Engineer: The target is a DUF4177 domain-containing protein from Cyanophyceae: MYQWEYRTVKFYAQGSLDAGRINEIELEDILNELGARGWELVTILPGTRANGELFDFVAVLKREVNS

The starting binder is a nanobody: QVQLVETGGGLVQPGGSLRLSCTASGFTLSDYYMRWVRQAPGKGLEWLSGIGGIRGKATYADSVKGRFTISRDNAKNTLYLQMNSLQPDDTAVYFCAAVDIDNLTIYSGVALLEYWGQGTQVTVSS

This is the structural model for those sequences.
């Protein structure tokens, strides 16, 4: 029987209000560390403020739970 | 209590070298994705380098590739950043940070995805 465990991870830049920038090298590193722990990326959701401004992203991941 | 403490900052002349240290307590450094970031005066945070817990692979931002080397000593629970060929543009507060891949915070808008040190000042000036 397949069962899935889901997890979310938020990525953002700290500092000034330039939150729309994500370092793609670091993002790849973190995703690969998650992959080494069995996590598969399902999707990336943009994080927006009430005014529609993008400032962060949420990765949704899944991992098979085996018995 | 989880803590990260950076040391090794200081004043150095252009072309010089420094080695920063970041000692972890309350957790095993090799279980985490460890990184170095810096903040120049009046600027935002800039990611410099990372090293993965399981993979052990070191990566670098283009701005420091070839000049900086991240490493760790698991016996001392300490992360290092060897910085060579330093220039005035490298002047900043340098932070180490640990990303807890196994216990990342859930989507809630709270910005607690990692542990940070207090930072160490590096000044490059003739």
């Amino acid at each position: 029987m397949y069962q899935w465990e889901y997890r979310t991870v938020k990525f953002y830049a700290q500092g000034s209000l330039d939150a729309g920038r994500i370092n793609e090298i670091e993002l790849e590193d973190i995703l690969n560390e998650l992959g080494a722990r069995g996590w598969e990326l399902v999707t990336i959701l943009p994080g927006t403020r009430a005014n529609g401004e993008l400032f962060d992203f949420v990765a949704v991941l899944k991992r098979e739970v085996n018995s | 209590q989880v803590q990260l403490v950076e040391t090794g900052g200081g004043l150095v002349q252009p072309g010089g070298s420094l080695r920063l240290s970041c000692t972890a307590s309350g957790f095993t450094l090799s279980d985490y994705y460890m990184r170095w970031v810096r903040q120049a005066p009046g600027k935002g945070l800039e990611w410099l380098s990372g090293i993965g817990g399981i993979r052990g692979k070191a990566t670098y931002a283009d701005s420091v590739k070839g000049r900086f080397t991240i490493s760790r000593d698991n016996a001392k629970n300490t992360l290092y950043l060897q910085m060579n060929s330093l220039q005035p543009d490298d002047t900043a507060v340098y932070f180490c940070a640990a990303v807890d891949i196994d216990n990342l915070t859930i989507y809630s808008g709270v910005a607690l995805l990692e542990y940070w040190g207090q930072g160490t000042q590096v000044t490059v000036s003739s």

What is the site like?

Analyst: A target helix carries acidic Glu26, Asp29 and Glu33, nonpolar Ile30, Leu34 and Ala36, and basic Arg37. Nearby, a strand including Arg7 through Tyr12 leads into a loop. Numbering is sequential along each chain, with no antibody scheme. All structures and changes in binding here come from computation, not measurement.

Engineer: The first trial changes binder Leu113 to Gln, in CDR3. What happens?

Analyst: Predicted affinity stays about level. Neither version has a reliable placement on the target, so there are no contacts to compare. The starting design remains the running best.

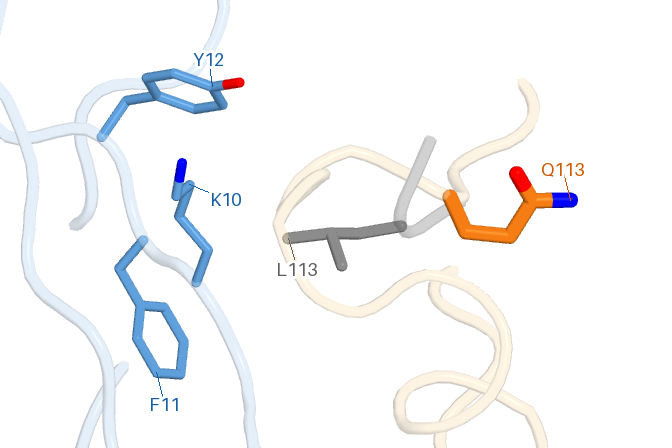
Leu113 to Gln near target Lys10, Phe11 and Tyr12, with the old side chain gray, the new one orange and target residues blue. Here and below, any dashes link polar atoms that lie close in one sampled model; the text goes by what most predictions agree on, which may be fewer bonds.

Engineer: What about Thr105 to Tyr, also in CDR3?

Analyst: It is predicted to make little difference. The larger, aromatic side chain leaves the binder's placement unresolved, and Thr105 stays.

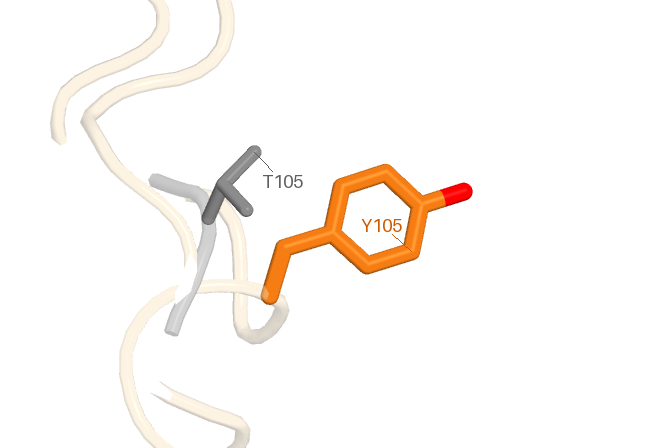
Thr105 to Tyr, with the old binder laid onto the new pose and no target residue near enough to draw.

Engineer: And Ile54 to Phe in CDR2, with Ala111 to Trp in CDR3?

Analyst: Expected affinity hardly moves. Added aromatic surface on both loops yields no dependable pose, and neither mutation is kept.

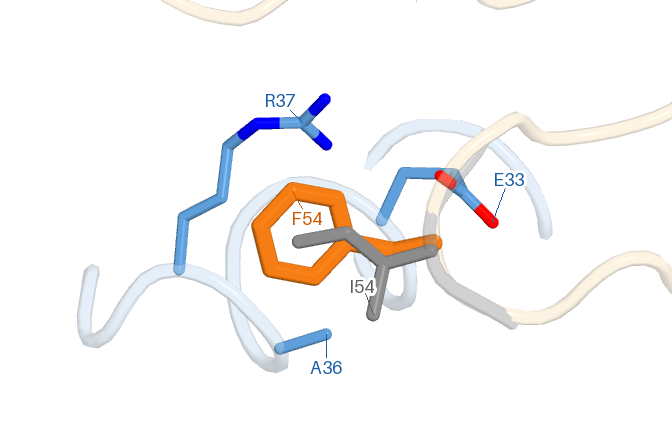
Ile54 to Phe beside target Glu33, Ala36 and Arg37.

Engineer: How do Ile101 to Leu and Ala111 to Arg, both in CDR3, fare?

Analyst: They are predicted to strengthen binding, giving a new running best. A credible pose appears, with binder Leu101 against Glu33, Leu34 and Arg37 of the target helix, and binder Arg111 against target Tyr12. Leucine branches farther from the backbone than isoleucine and may fit the helix better, while arginine can reach an aromatic ring that alanine might miss. This trial cannot divide the credit.

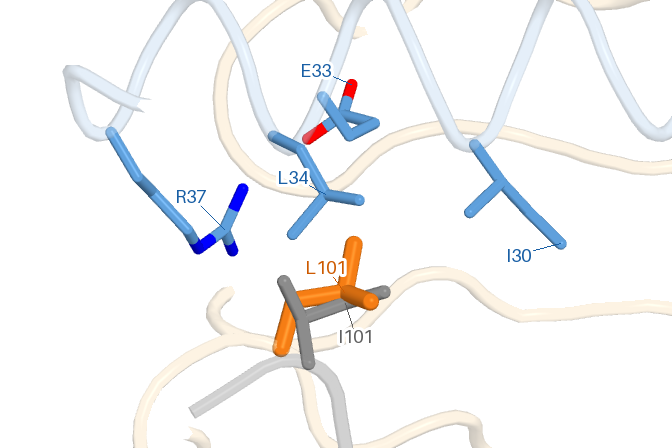
Ile101 to Leu among target Ile30, Glu33, Leu34 and Arg37.

Engineer: On that design, what about Tyr33 to Phe in CDR1 and Leu104 to Phe in CDR3?

Analyst: This variant is expected to be a weaker binder and is dropped. In the running best, binder Tyr33 rests on target Glu26, Asp29 and Ile30 and hydrogen-bonds to Asp29. Binder Leu104 nestles among target Arg7, Val9, Leu34 and Trp39, with a backbone hydrogen bond to Arg7. The variant cannot be placed reliably. Losing the tyrosine hydroxyl is a plausible cause, though either mutation could contribute.

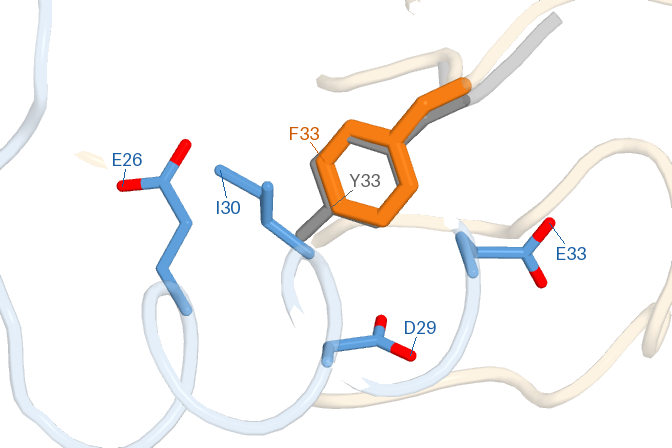
Tyr33 to Phe with target Glu26, Asp29, Ile30 and Glu33.

Engineer: Suppose we take Tyr33 to Arg, along with Thr59 to Tyr in CDR2?

Analyst: Predicted affinity falls sharply, so both are discarded. Binder Thr59 touches target Ile25 and, like Tyr33, hydrogen-bonds to target Asp29. With both replaced, no clear pose survives. Arginine might seem suited to an acidic helix, but its charge apparently cannot make up for the fit of the original pair.

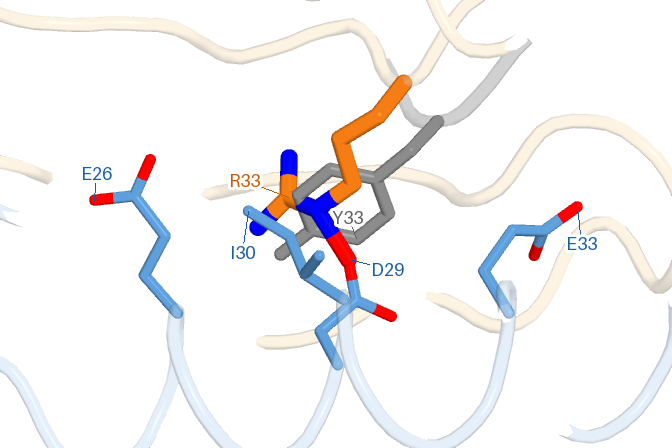
Tyr33 to Arg facing target Glu26, Asp29, Ile30 and Glu33.

Engineer: The next trial combines Arg55 to Asp in CDR2 with Leu104 to Phe, Thr105 to Glu and Val110 to Tyr in CDR3. The result?

Analyst: The set is predicted to be harmless but no real gain, and is not kept. Binder Arg55 lies against target Asn32 and Glu33, whereas Asp55 puts a like charge near Glu33. Phe104 retains only target Arg7 as a partner, Glu105 loses threonine's backbone hydrogen bond to it, and binder Ile54 leaves target Arg37. However, where Val110 only grazes the target strand, Tyr110 meets Thr8 and pairs backbones with Lys10, perhaps offsetting those losses.

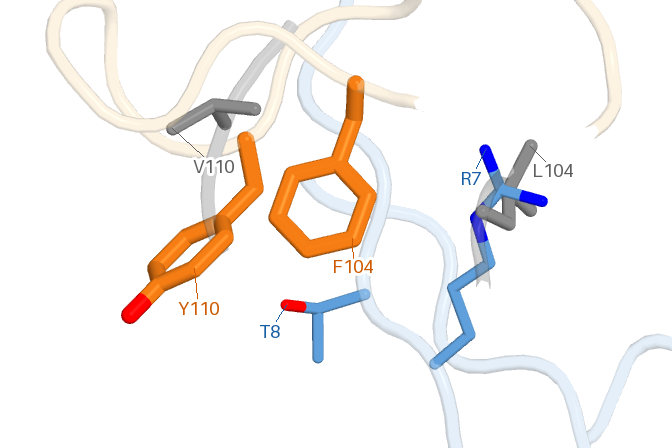
Leu104 to Phe and Val110 to Tyr near target Arg7 and Thr8, with the old binder laid onto the new pose.

Engineer: What does Leu104 to Ala do alone?

Analyst: It is expected to reduce affinity, so leucine stays. The placement becomes uncertain. Alanine is probably too short to reach target Val9, Leu34 and Trp39, suggesting that this particular pose draws support from that nonpolar patch.

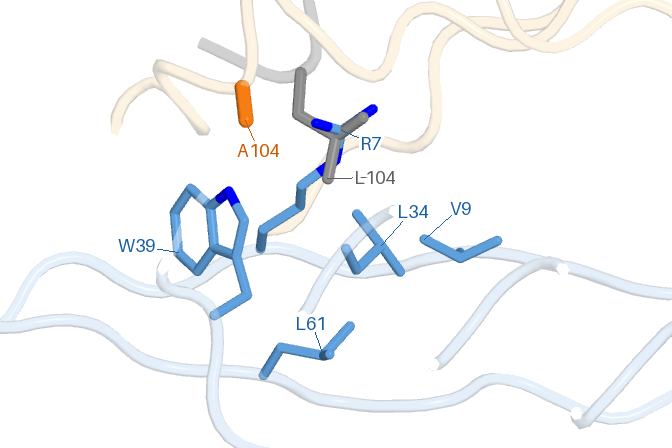
Leu104 to Ala among target Arg7, Val9, Leu34, Trp39 and Leu61.

Engineer: And Asp31 to Asn, in CDR1?

Analyst: Predicted binding is essentially unchanged, and Asp31 stays. Its backbone hydrogen bond to target Arg37 fades to a glancing contact, while binder framework residue Trp47 gains a hydrogen bond to target Glu26. The negative charge here seems dispensable.

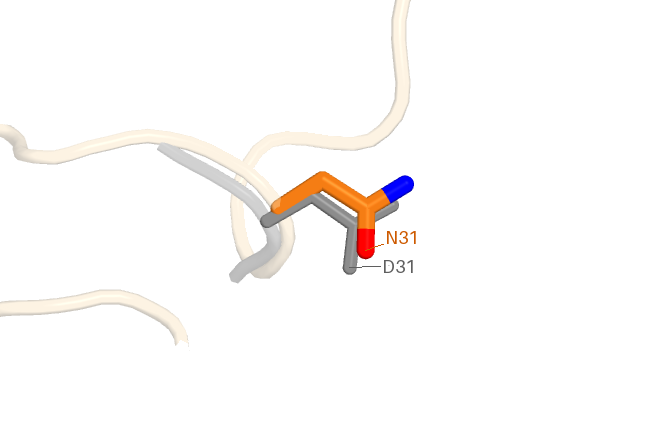
Asp31 to Asn, with no target residue close enough to show.

Engineer: How about Tyr33 to Leu with Leu104 to His?

Analyst: That pair is predicted to be harmful and is set aside. No trustworthy pose remains. Leucine cannot supply tyrosine's hydrogen bond to target Asp29, and polar histidine may suit the patch around target Leu34 poorly. Either could be responsible.

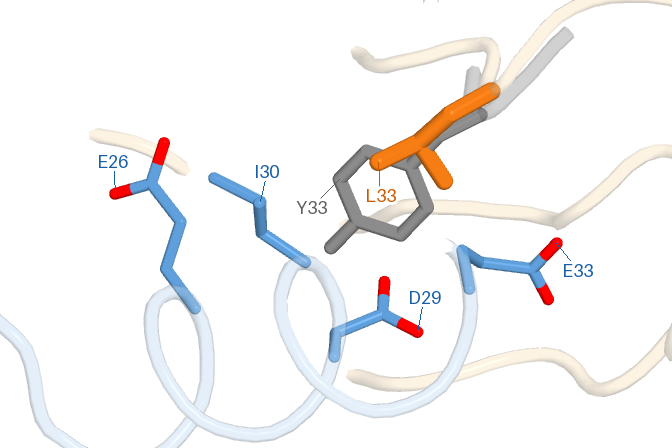
Tyr33 to Leu beside target Glu26, Asp29, Ile30 and Glu33.

Engineer: Consider Arg35 to Ser in CDR1, Gly52 to Glu in CDR2, and Asp102 to Leu and Gly109 to Asn in CDR3.

Analyst: Together they are predicted to weaken binding, and none is kept. Binder Arg35 forms a salt bridge with target Glu26, and binder Asp102 with target Arg37, which neutral replacements cannot do. Gly52 and Gly109 skim target Glu33 and Thr8 respectively, so Glu52 might add repulsion too. With the variant's pose unresolved, these causes remain inferences.

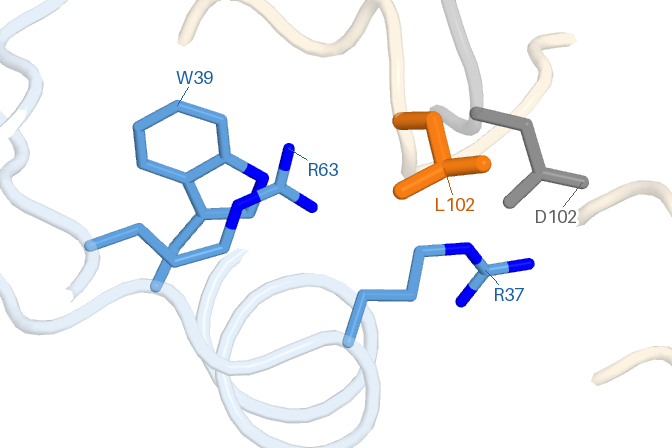
Asp102 to Leu near target Arg37, Trp39 and Arg63, with the variant laid onto the earlier pose.

Engineer: What if Ile54 to Val accompanies a reversal, Leu101 to Ile?

Analyst: Predicted affinity falls, and the running best stands. Binder Ile54 contacts target Ala36 and Arg37 and makes a backbone hydrogen bond to Glu33, while Leu101 sits on the same helix. The variant has no settled placement, suggesting that side-chain shape matters here even when the chemistry stays nonpolar.

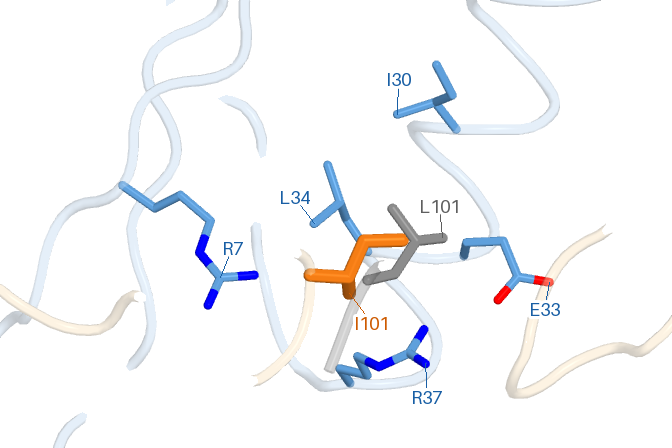
Leu101 to Ile with target Arg7, Ile30, Glu33, Leu34 and Arg37.

Engineer: And Ile54 to Trp with Arg55 to His?

Analyst: The result is expected to be a weaker binder and is not carried forward. Both original residues hug the helix, with backbone hydrogen bonds to target Glu33. Rigid rings may obstruct that close approach, though the new pose is too uncertain to tell.

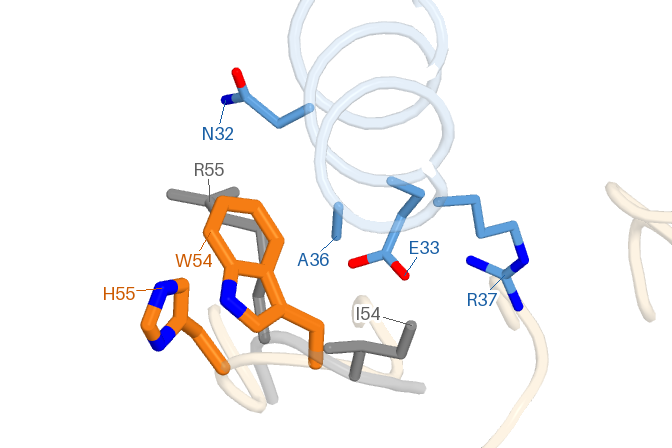
Ile54 to Trp and Arg55 to His beside target Asn32, Glu33, Ala36 and Arg37.

Engineer: What comes of Ile54 to Val with the CDR3 mutations Asp102 to Glu, Asn103 to Ala and Ser108 to Val?

Analyst: They are expected to enhance affinity, and all enter the running best. The pose shifts. Whereas Ser108 touches target Arg7, Val108 lies against target Phe11, Asn23, Glu26 and Leu27 and pairs backbones with Tyr12. Valine's nonpolar, strand-favoring character may suit this, though no mutation is isolated.

Ala103 gains a backbone hydrogen bond to target Arg7, where Asn103 has no steady partner. Glu102 preserves the salt bridge to target Arg37, and Val54 still meets target Glu33 and Ala36. Elsewhere, binder Trp47 and Leu101 gain hydrogen bonds to target Glu26 and Arg7 respectively, and Leu104 leaves target Arg7, Leu34 and Trp39 to pair backbones with Lys10. Since Val54 is accommodated here, Ile101 looks the likelier cause of the earlier setback with that valine.

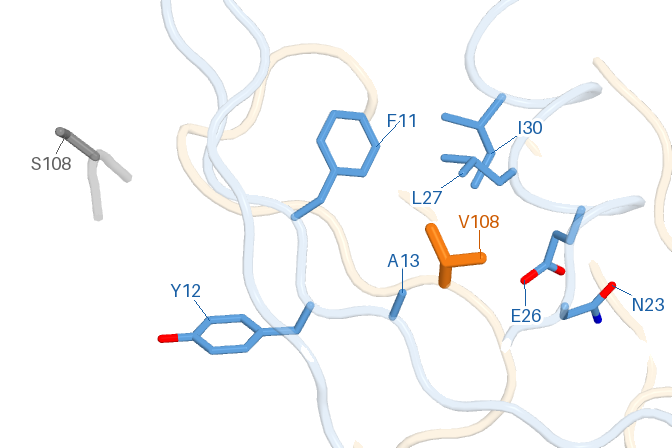
Ser108 to Val near target Phe11, Tyr12, Asn23, Glu26 and Leu27, with the old binder laid onto the new pose.

Engineer: From there, what about Gly109 to Arg and Arg111 to Asn, in CDR3?

Analyst: They are predicted to weaken binding greatly and are rejected. Binder Gly109 now makes a backbone hydrogen bond to target Glu26, while Arg111 only brushes target Gln14 and Leu54. The variant loses any convincing placement. The loop may need glycine's small size or flexibility, but losing Arg111 could also matter.

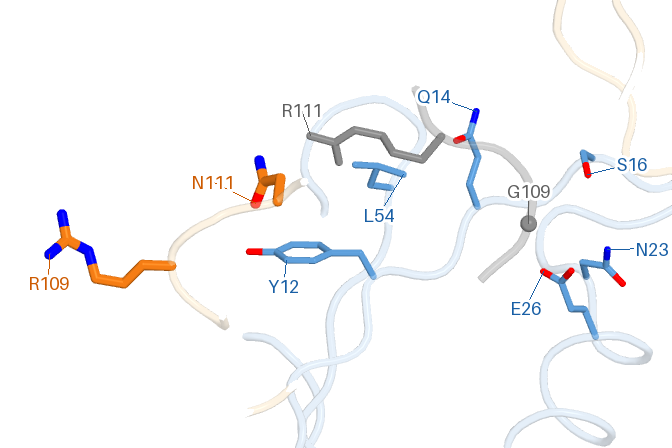
Gly109 to Arg and Arg111 to Asn near target Tyr12, Gln14, Glu26 and Leu54, with the variant laid onto the earlier pose.

Engineer: How do Arg55 to Leu in CDR2 and Leu112 to Gly in CDR3 fare?

Analyst: They are predicted to be helpful and join the running best. Like arginine, Leu55 lies against target Asn32, Glu33 and Ala36, with a backbone hydrogen bond to Glu33. Binder position 112 has no lasting target contact either way, so the contacts do not explain the gain.

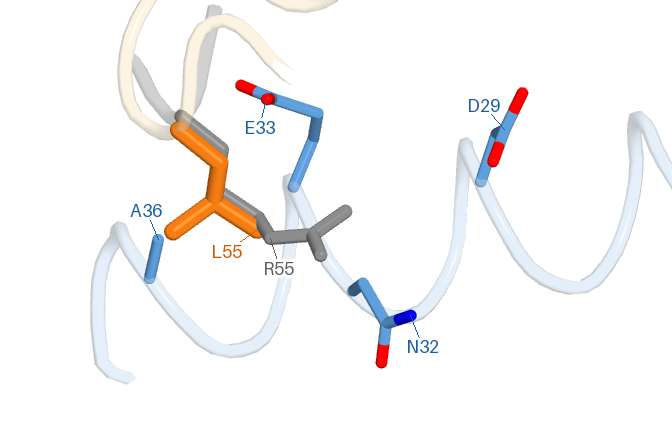
Arg55 to Leu with target Asp29, Asn32, Glu33 and Ala36.

Engineer: And Leu104 to Asp?

Analyst: Predicted affinity rises, making this the running best. Either residue pairs backbones with target Lys10. Binder Tyr33 gains contact with target Glu33, Trp47 with target Asn23, and Glu102 adds a backbone hydrogen bond to target Arg7, while Val108 lets go of target Asn23 and Glu26. Unlike in the alanine trial, leucine has already left the nonpolar patch, which probably frees this position for a polar residue. Aspartate shows no salt bridge, so its benefit may be indirect.

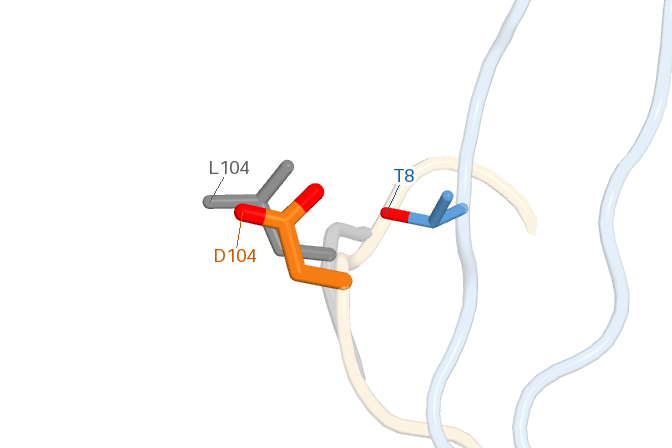
Leu104 to Asp near target Thr8.

Engineer: Which design is best overall?

Analyst: That last one, which is expected to be a far stronger binder than the start, although confidence in its modelled interface is only moderate. It carries Ile54 to Val, Arg55 to Leu, Ile101 to Leu, Asp102 to Glu, Asn103 to Ala, Leu104 to Asp, Ser108 to Val, Ala111 to Arg and Leu112 to Gly.

Its sequence is: QVQLVETGGGLVQPGGSLRLSCTASGFTLSDYYMRWVRQAPGKGLEWLSGIGGVLGKATYADSVKGRFTISRDNAKNTLYLQMNSLQPDDTAVYFCAAVDLEADTIYVGVRGLEYWGQGTQVTVSS

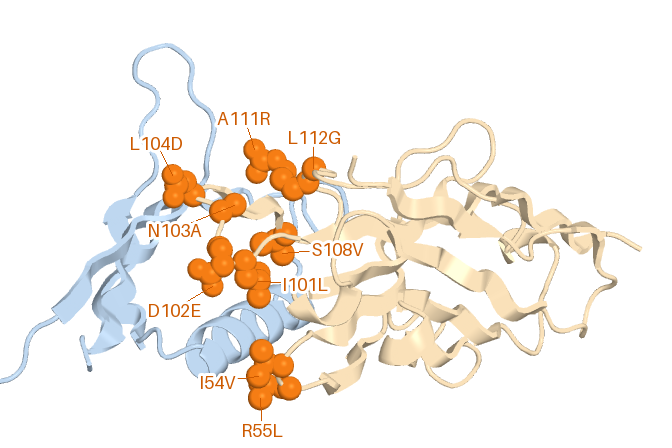
The whole final complex, with the target pale blue, the binder pale orange and side chains that differ from the start as orange spheres.

Engineer: So what does this target want from a binder?

Analyst: Along the helix, the predictions favor matched polar partners: binder Arg35 and Trp47 for target Glu26, Tyr33 with its hydroxyl for target Asp29, and an acid at 102 for target Arg37. Aliphatic side chains at binder positions 54, 55 and 101 cover the surface around target Glu33 and Ala36.

Along the strand, they favor CDR3 backbone pairing, with binder positions 104, 106 and 108 bonding to target Lys10 and Tyr12. Branched, nonpolar Ile106 and Val108 cover target Phe11, and binder Arg111 ends up against target Tyr12 with a salt bridge to Asp56. Position 104 depends on the pose, with leucine favored while it faces the nonpolar patch and aspartate once it joins the strand.

Judging from combined mutations, the predictions argue against replacing binder Tyr33, removing the salt bridges to the helix, putting rings at both 54 and 55, or adding bulk at Gly109.